Minibinder design against a Devosia hemerythrin domain-containing protein

The target is a hemerythrin domain-containing protein from an unclassified Devosia, possibly just one domain of it.

Target sequence: MAKPSPPMGALHAAYQEMLAICDGLEALADALPGRVDAALCHRLIEGLEPSLKTLQTAEAARLFPLLLISDPDAVERRQKAQRADTAAAAEVSDALRALMRGEPRPSADALGYLLRAFFDSMRRHVATESEWLRLLALDPERIAN

The site is mostly helical, covering the target's Lys53 to Pro72, Gln82 to Ala87 and Glu141 to Asn145, plus Pro7 and Met8. The binder has 63 residues and meets it with two helices.

Starting binder: MTAYERYMEIAGEAAKARRSGDRERTEELIREMMRYLEEHEDEVVAGALESMEAAFESYRRSQ

This is the structural model for those sequences.
């Protein structure tokens, strides 16, 4: 059984957890404007912001120090993205809570757009970072050069 | 000095080695970073979280 390297294992686990959250958000968006799975929605409300914090902490501990060696400006850009992701996750969480309380806003259309914008953006972030780690594992000289 | 600060210091030394073109030294320091992270994982992660939270707070104040 193949394992990620020990220093990067927690980061890979955080990616998988966030991708599972994204799959759940997509399933929820696909159900709109119909009935949504309440149990799924509650799990997403409970899990989204903590999973994001876990991911961002793992990025800061494990990814950013490596990026600092080769491309310090990329660290600043990624930190800016982290702040935007935090704000977006809070907006999604608030919208899901409003849905569960039966509130009239956001509308089903607005909620669907918000969910898709978030999970599409997050999947792109994870894919970009996963590619960086893959390249590092294949050619450590990329950082050294 | 905290474990996080020591970890970031090793990263800084690696960056200096890279800028001076010392590929062998850079690779050695990256391996040292990875060993240090593995050995001091909880302390490094806690320090990274604190640093990230401080950066968010500093950004909010600058708005």

All structures here, and every gain, loss or neutral effect, are computed rather than measured. Each mutant carries binder substitutions made on, and compared with, the best design so far.

1. With p.Ala11Phe and p.Arg18Trp, predicted binding is greatly reduced, and no reliable complex emerges. In the first helix, Ala11 rests on the target's Pro65, while Arg18 lies against Ile69 and hydrogen-bonds to the target backbone at Ile143 and Asn145. Crowding at 11 or lost bonds at 18 could be responsible.

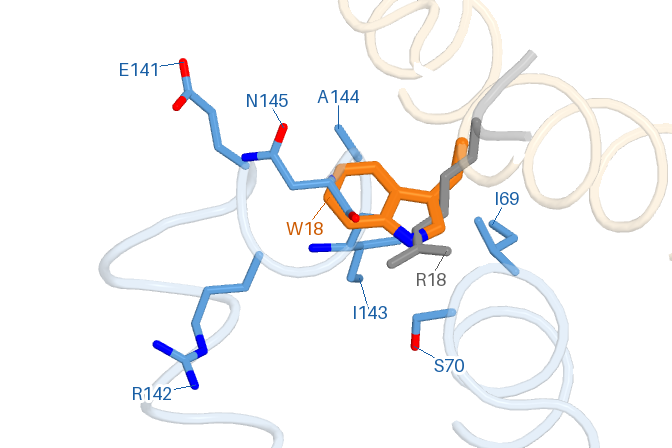
p.Arg18Trp overlaid on the earlier pose near Ile69, Ile143 and Asn145, with the old side chain gray, the new one orange and target residues blue. The close-ups each come from a single predicted structure, whose polar contacts are dashed; the text goes by what most predictions agree on, which may be fewer bonds.

2. Pairing p.Tyr7Phe with p.Phe56Met sharply reduces predicted binding, leaving the placement uncertain. Phenylalanine lacks the hydroxyl for Tyr7's hydrogen bond to the target's Ala61 backbone. In the second helix, methionine replaces a ring lying against the target's Gln82 and Arg83. The two effects cannot be separated.

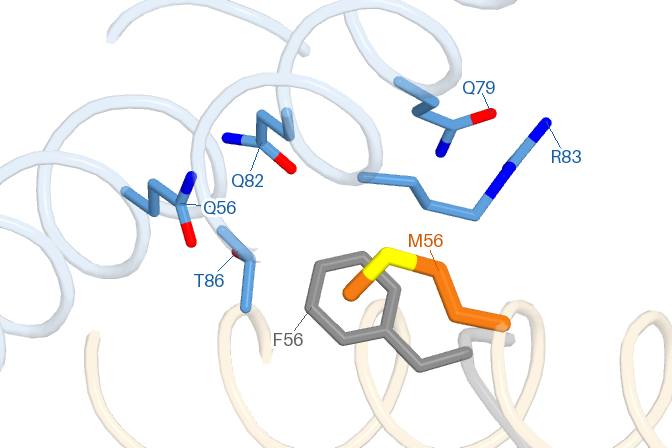
p.Phe56Met overlaid on the earlier pose beside the target's Gln82, Arg83 and Thr86.

3. For p.Arg18Glu with p.Leu37Lys, predicted binding is much reduced, without a dependable pose. Glutamate cannot donate arginine's hydrogen bonds, and lysine puts a charge where Leu37 meets the target's nonpolar Pro7. Either may be costly.

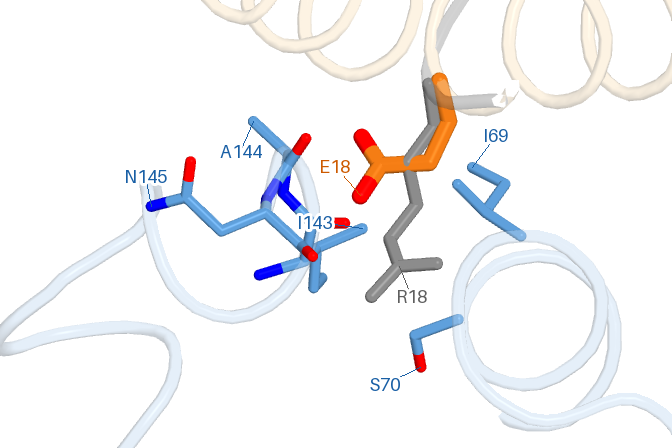
p.Arg18Glu overlaid on the earlier pose near the target's Ile143, Ala144 and Asn145.

4. The mutant carrying p.Ala14Ile and p.Phe56Leu has greatly reduced predicted binding and no trustworthy pose. Ala14 sits against the target's Ile69, where a branched side chain may not fit, though losing the ring at 56 could also contribute.

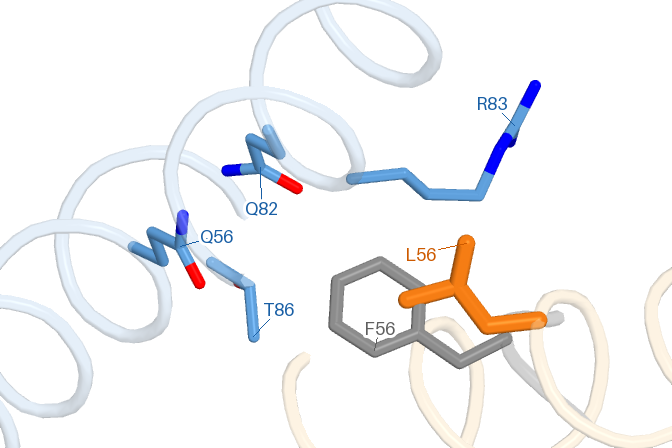
p.Phe56Leu overlaid on the earlier pose beside the target's Gln82, Arg83 and Thr86.

5. With p.Tyr7Leu and p.Ala15Gly, predicted binding is improved. Leu7 keeps the nonpolar contact with the target's Pro65 but gives up the bond to Ala61, which is evidently dispensable. Position 15 only grazes the target before and after. The binder's Tyr4 now hydrogen-bonds to the target's Ala60 backbone and its Met8 reaches Phe64, suggesting that the first helix seats better. Both substitutions are carried forward.

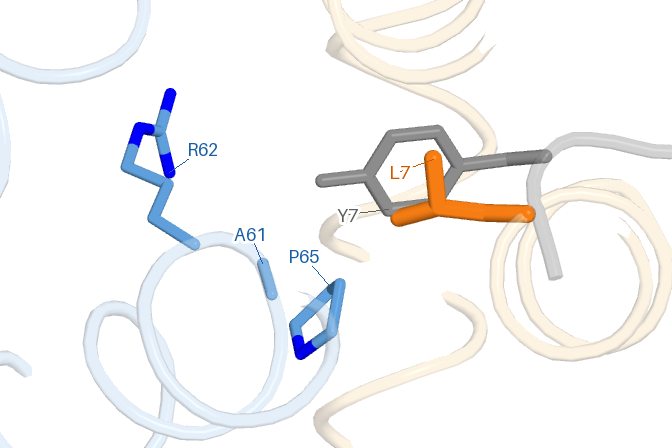
p.Tyr7Leu beside the target's Ala61, Arg62 and Pro65.

6. Adding p.Met34Phe and p.Met52Ile improves predicted binding. Position 34 trades the target's Met8 for Pro7 and Leu66, a nonpolar patch suited to an aromatic ring. Position 52 shifts from the polar Gln56 and Thr57 to Ala60. Better hydrophobic matching may explain the gain, though neither substitution is tested alone. This becomes the best design so far.

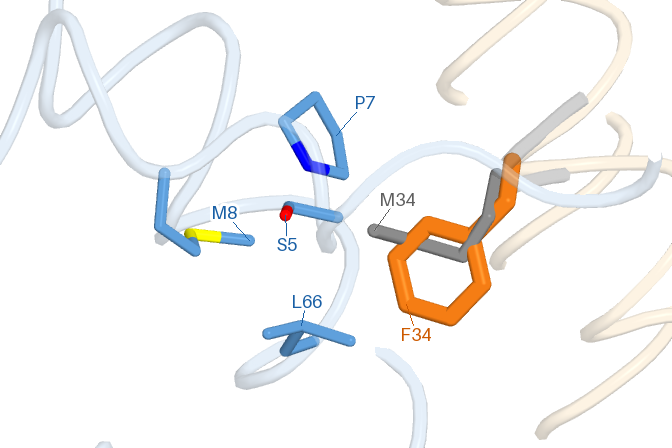
p.Met34Phe among the target's Pro7, Met8 and Leu66.

7. After p.Glu27Leu and p.Glu41Gln, predicted binding is essentially unchanged, and neither is kept. Leu27 removes a negative charge near the target's Glu141 and touches Pro140, Glu141 and Ala144. Gln41 turns a salt bridge with the target's Arg62 into a hydrogen bond, and the binder's Arg18 loses Ile69. Gains and losses may cancel.

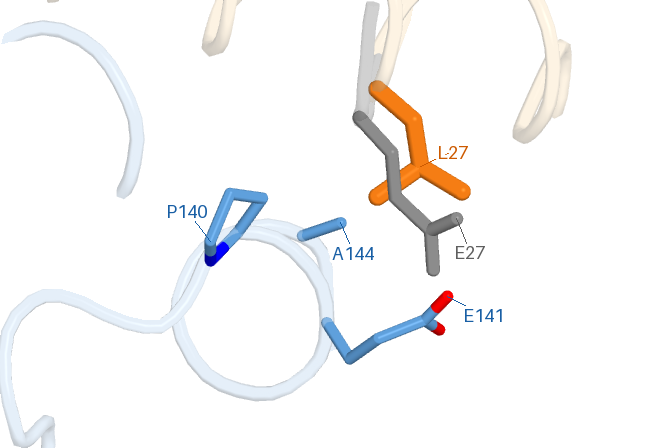
p.Glu27Leu near the target's Pro140, Glu141 and Ala144.

8. Combining p.Gly15Lys with p.Glu41Gln greatly reduces predicted binding, and the binder has no reliable placement. Gln41 gives up the salt bridge to the target's Arg62 but is tolerated in mutant 7. Suspicion therefore falls on Lys15, long and charged where glycine just brushes the target's Ile69.

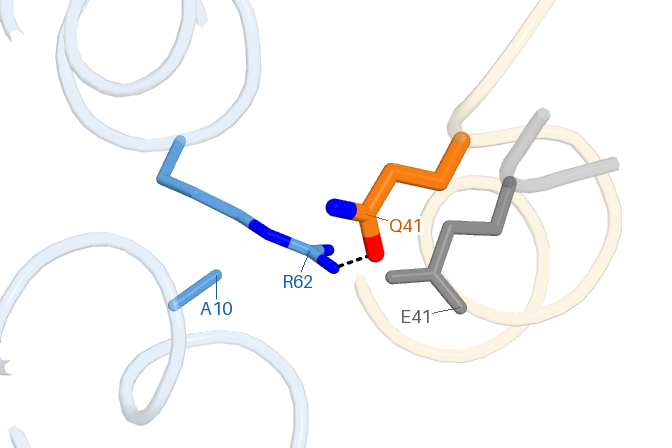
p.Glu41Gln with the target's Ala10 and Arg62.

9. With p.Ala14Tyr and p.Phe56Ile, predicted binding is heavily reduced and the pose is uncertain. Tyrosine may crowd the target's Ile69, while isoleucine replaces the ring now resting on its Arg83 and Thr86. As in mutant 4, both positions change together, so the cause stays open.

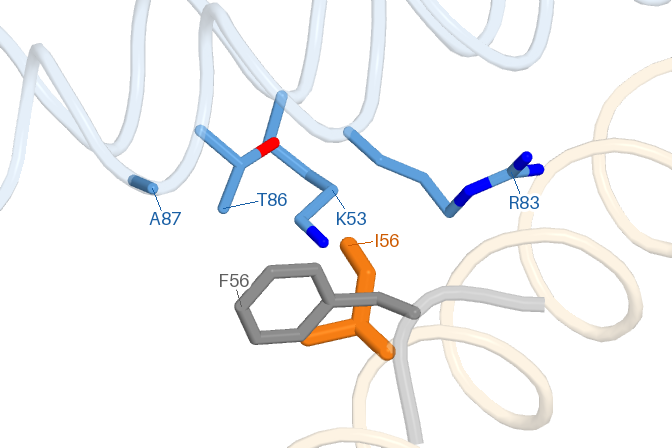
p.Phe56Ile overlaid on the earlier pose near the target's Lys53, Arg83 and Thr86.

10. The pair p.Arg23Asn and p.Tyr59Trp leaves predicted binding about the same and is not retained. Asn23 loses the salt bridge to the target's Glu141 but preserves a hydrogen bond to Asn145. Trp59 lies on the target's Arg83 as tyrosine does, so the larger ring finds no new partner.

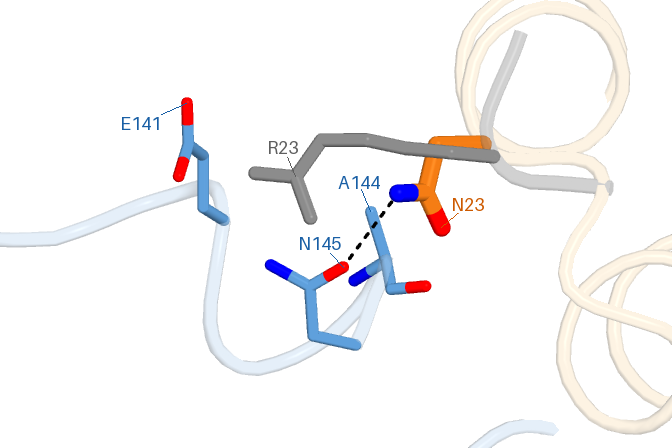
p.Arg23Asn near the target's Glu141, Ala144 and Asn145.

11. With p.Glu27Arg and p.Phe56Glu, predicted binding is effectively unchanged, and the pair is dropped. Arg27 forms a salt bridge with the target's Glu141, but the binder's Arg23 loses its own. Glu56 exchanges ring packing for a salt bridge to the target's Lys53 and a hydrogen bond to Thr86. Polar contacts can apparently stand in for the ring here.

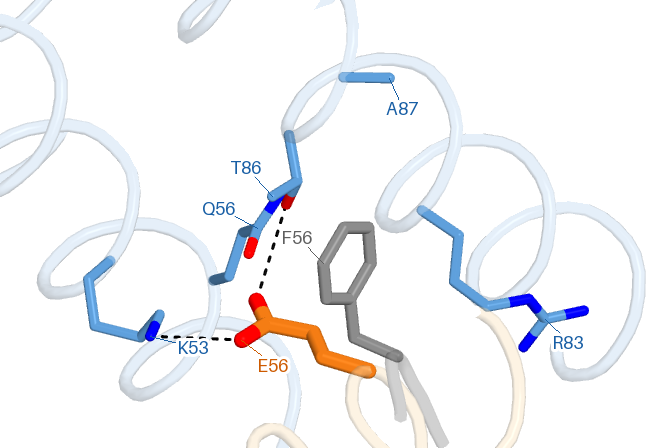
p.Phe56Glu among the target's Lys53, Arg83 and Thr86.

12. Introducing p.Ile30Phe and p.Tyr59Trp makes little difference to predicted binding, so neither stays. Phe30 adds the target's Leu66 to existing contacts with Ile69 and Ile143, and Trp59 remains on Arg83. The binder's Met8 loses the target's Leu68, perhaps offsetting the extra packing.

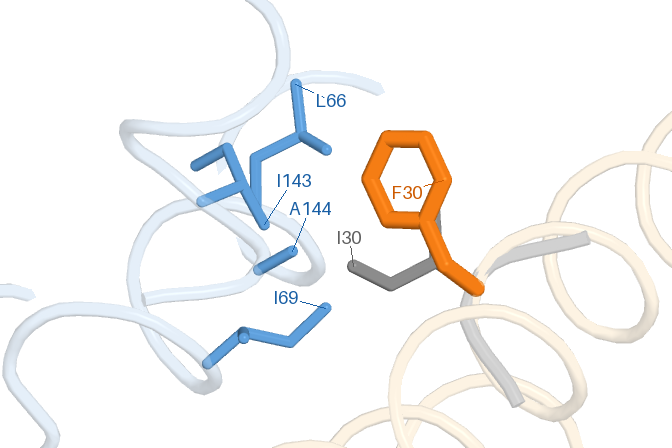
p.Ile30Phe among the target's Leu66, Ile69 and Ile143.

13. For p.Leu7Val with p.Arg23Asn, predicted binding is reduced. Val7 still touches the target's Pro65, Asn23 again loses the Glu141 salt bridge, and the binder's Arg18 leaves Ile69. Since Asn23 is tolerated in mutant 10, the likelier cause is valine, which is shorter and less favorable in helices.

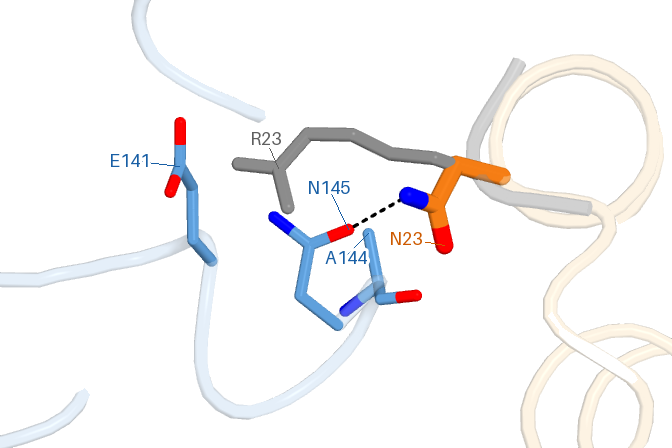
p.Arg23Asn beside the target's Glu141 and Asn145.

14. Together, p.Arg18Glu and p.Val44Ile greatly reduce predicted binding, yielding no dependable complex. Val44 makes only marginal contact with the target's Ala61, whereas Arg18 bonds to the backbone at Ile143 and Asn145. The resemblance to mutants 1 and 3 points to the loss of arginine.

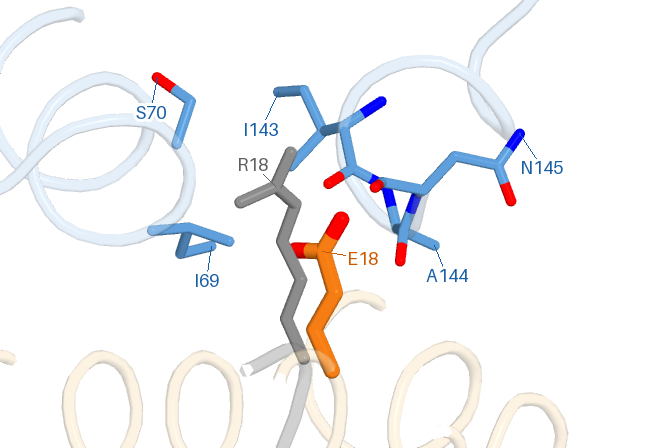
p.Arg18Glu overlaid on the earlier pose near the target's Ile69, Ile143 and Asn145.

15. With p.Leu7Met and p.Met33Trp, predicted binding is reduced. Both still touch the target's Pro65, with Met7 adding Ala61 and Trp33 swapping Ile69 for Leu66. The binder's Arg23 loses its bonds to Glu141 and Asn145, and Phe34 leaves Pro7. The bulky tryptophan may be displacing the second helix.

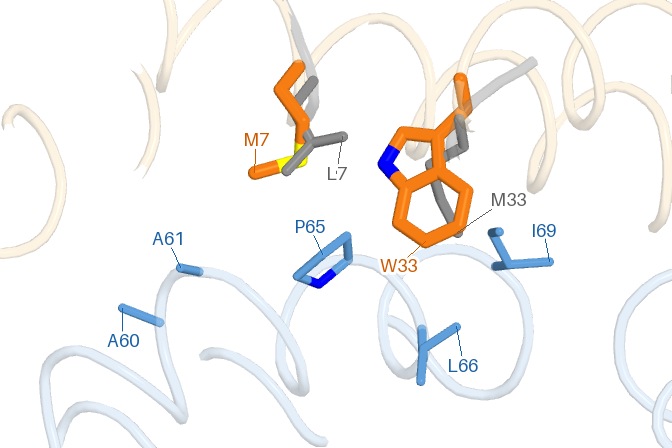
p.Met33Trp and p.Leu7Met around the target's Ala61, Pro65, Leu66 and Ile69.

16. The substitutions p.Glu27Val and p.Ser62Ala leave predicted binding roughly unchanged and are not adopted. Val27 removes the like charge beside the target's Glu141 and touches Pro140, while the binder's Arg18 shifts from Ile69 and Ile143 toward the Ala144 backbone. Position 62 has no lasting target contact either way. Relieving the repulsion again brings no net gain.

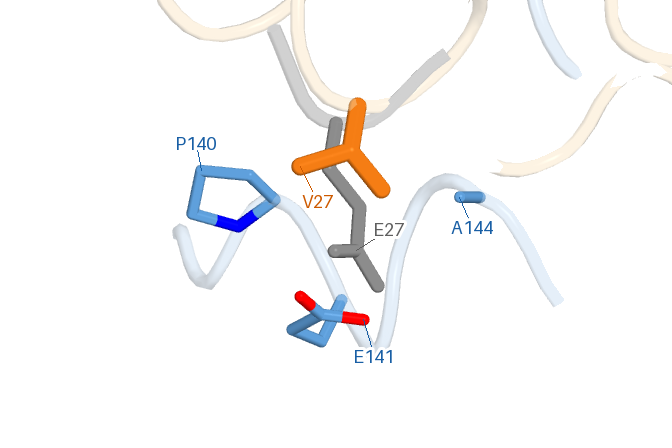
p.Glu27Val near the target's Pro140 and Glu141.

17. With p.Glu27Arg and p.Met33Leu, predicted binding is about unchanged, and neither is carried forward. Arg27 touches the target's Glu141 without a salt bridge, and the binder's Arg23 loses its bridge. Leu33 keeps the target's Pro65 but misses Ile69. The contacts do not explain why these losses cost so little.

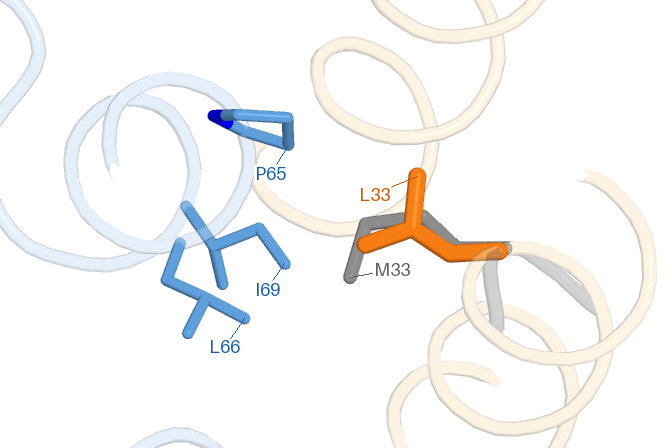
p.Met33Leu near the target's Pro65, Leu66 and Ile69.

The best design overall is mutant 6, carrying p.Tyr7Leu, p.Ala15Gly, p.Met34Phe and p.Met52Ile. Its interface is confidently modelled, and its predicted binding is greatly improved over the start.

Final binder: MTAYERLMEIAGEAGKARRSGDRERTEELIREMFRYLEEHEDEVVAGALESIEAAFESYRRSQ

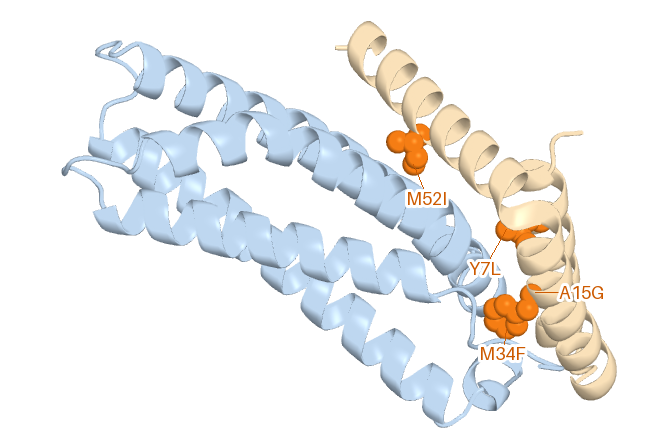
The final complex, with the target pale blue, the binder pale orange and side chains that differ from the start as orange spheres.

The predictions favor a hydrophobic face over the target's Pro65, Leu66 and Ile69, built from binder positions 7, 8, 11, 14, 30, 33 and 34. Leucine fares best at 7, and the best design has Phe34 and Leu37 on the target's Pro7 and Ile52 on Ala60. Around this face, the binder's Tyr4 and Arg18 bond to the target backbone, with Arg18 appearing especially important.

The edges look more forgiving. The binder's salt bridges from Arg23 and Glu41 can give way to hydrogen bonds, 27 accepts charged or nonpolar residues, and 59 takes tyrosine or tryptophan. Position 56 accommodates phenylalanine, or glutamate alongside Arg27.

Although every substitution is tested in a pair, the predictions argue against replacing Arg18, enlarging the small residues at 11, 14 and 15, or placing lysine at 37, tryptophan at 33, or methionine, leucine or isoleucine at 56.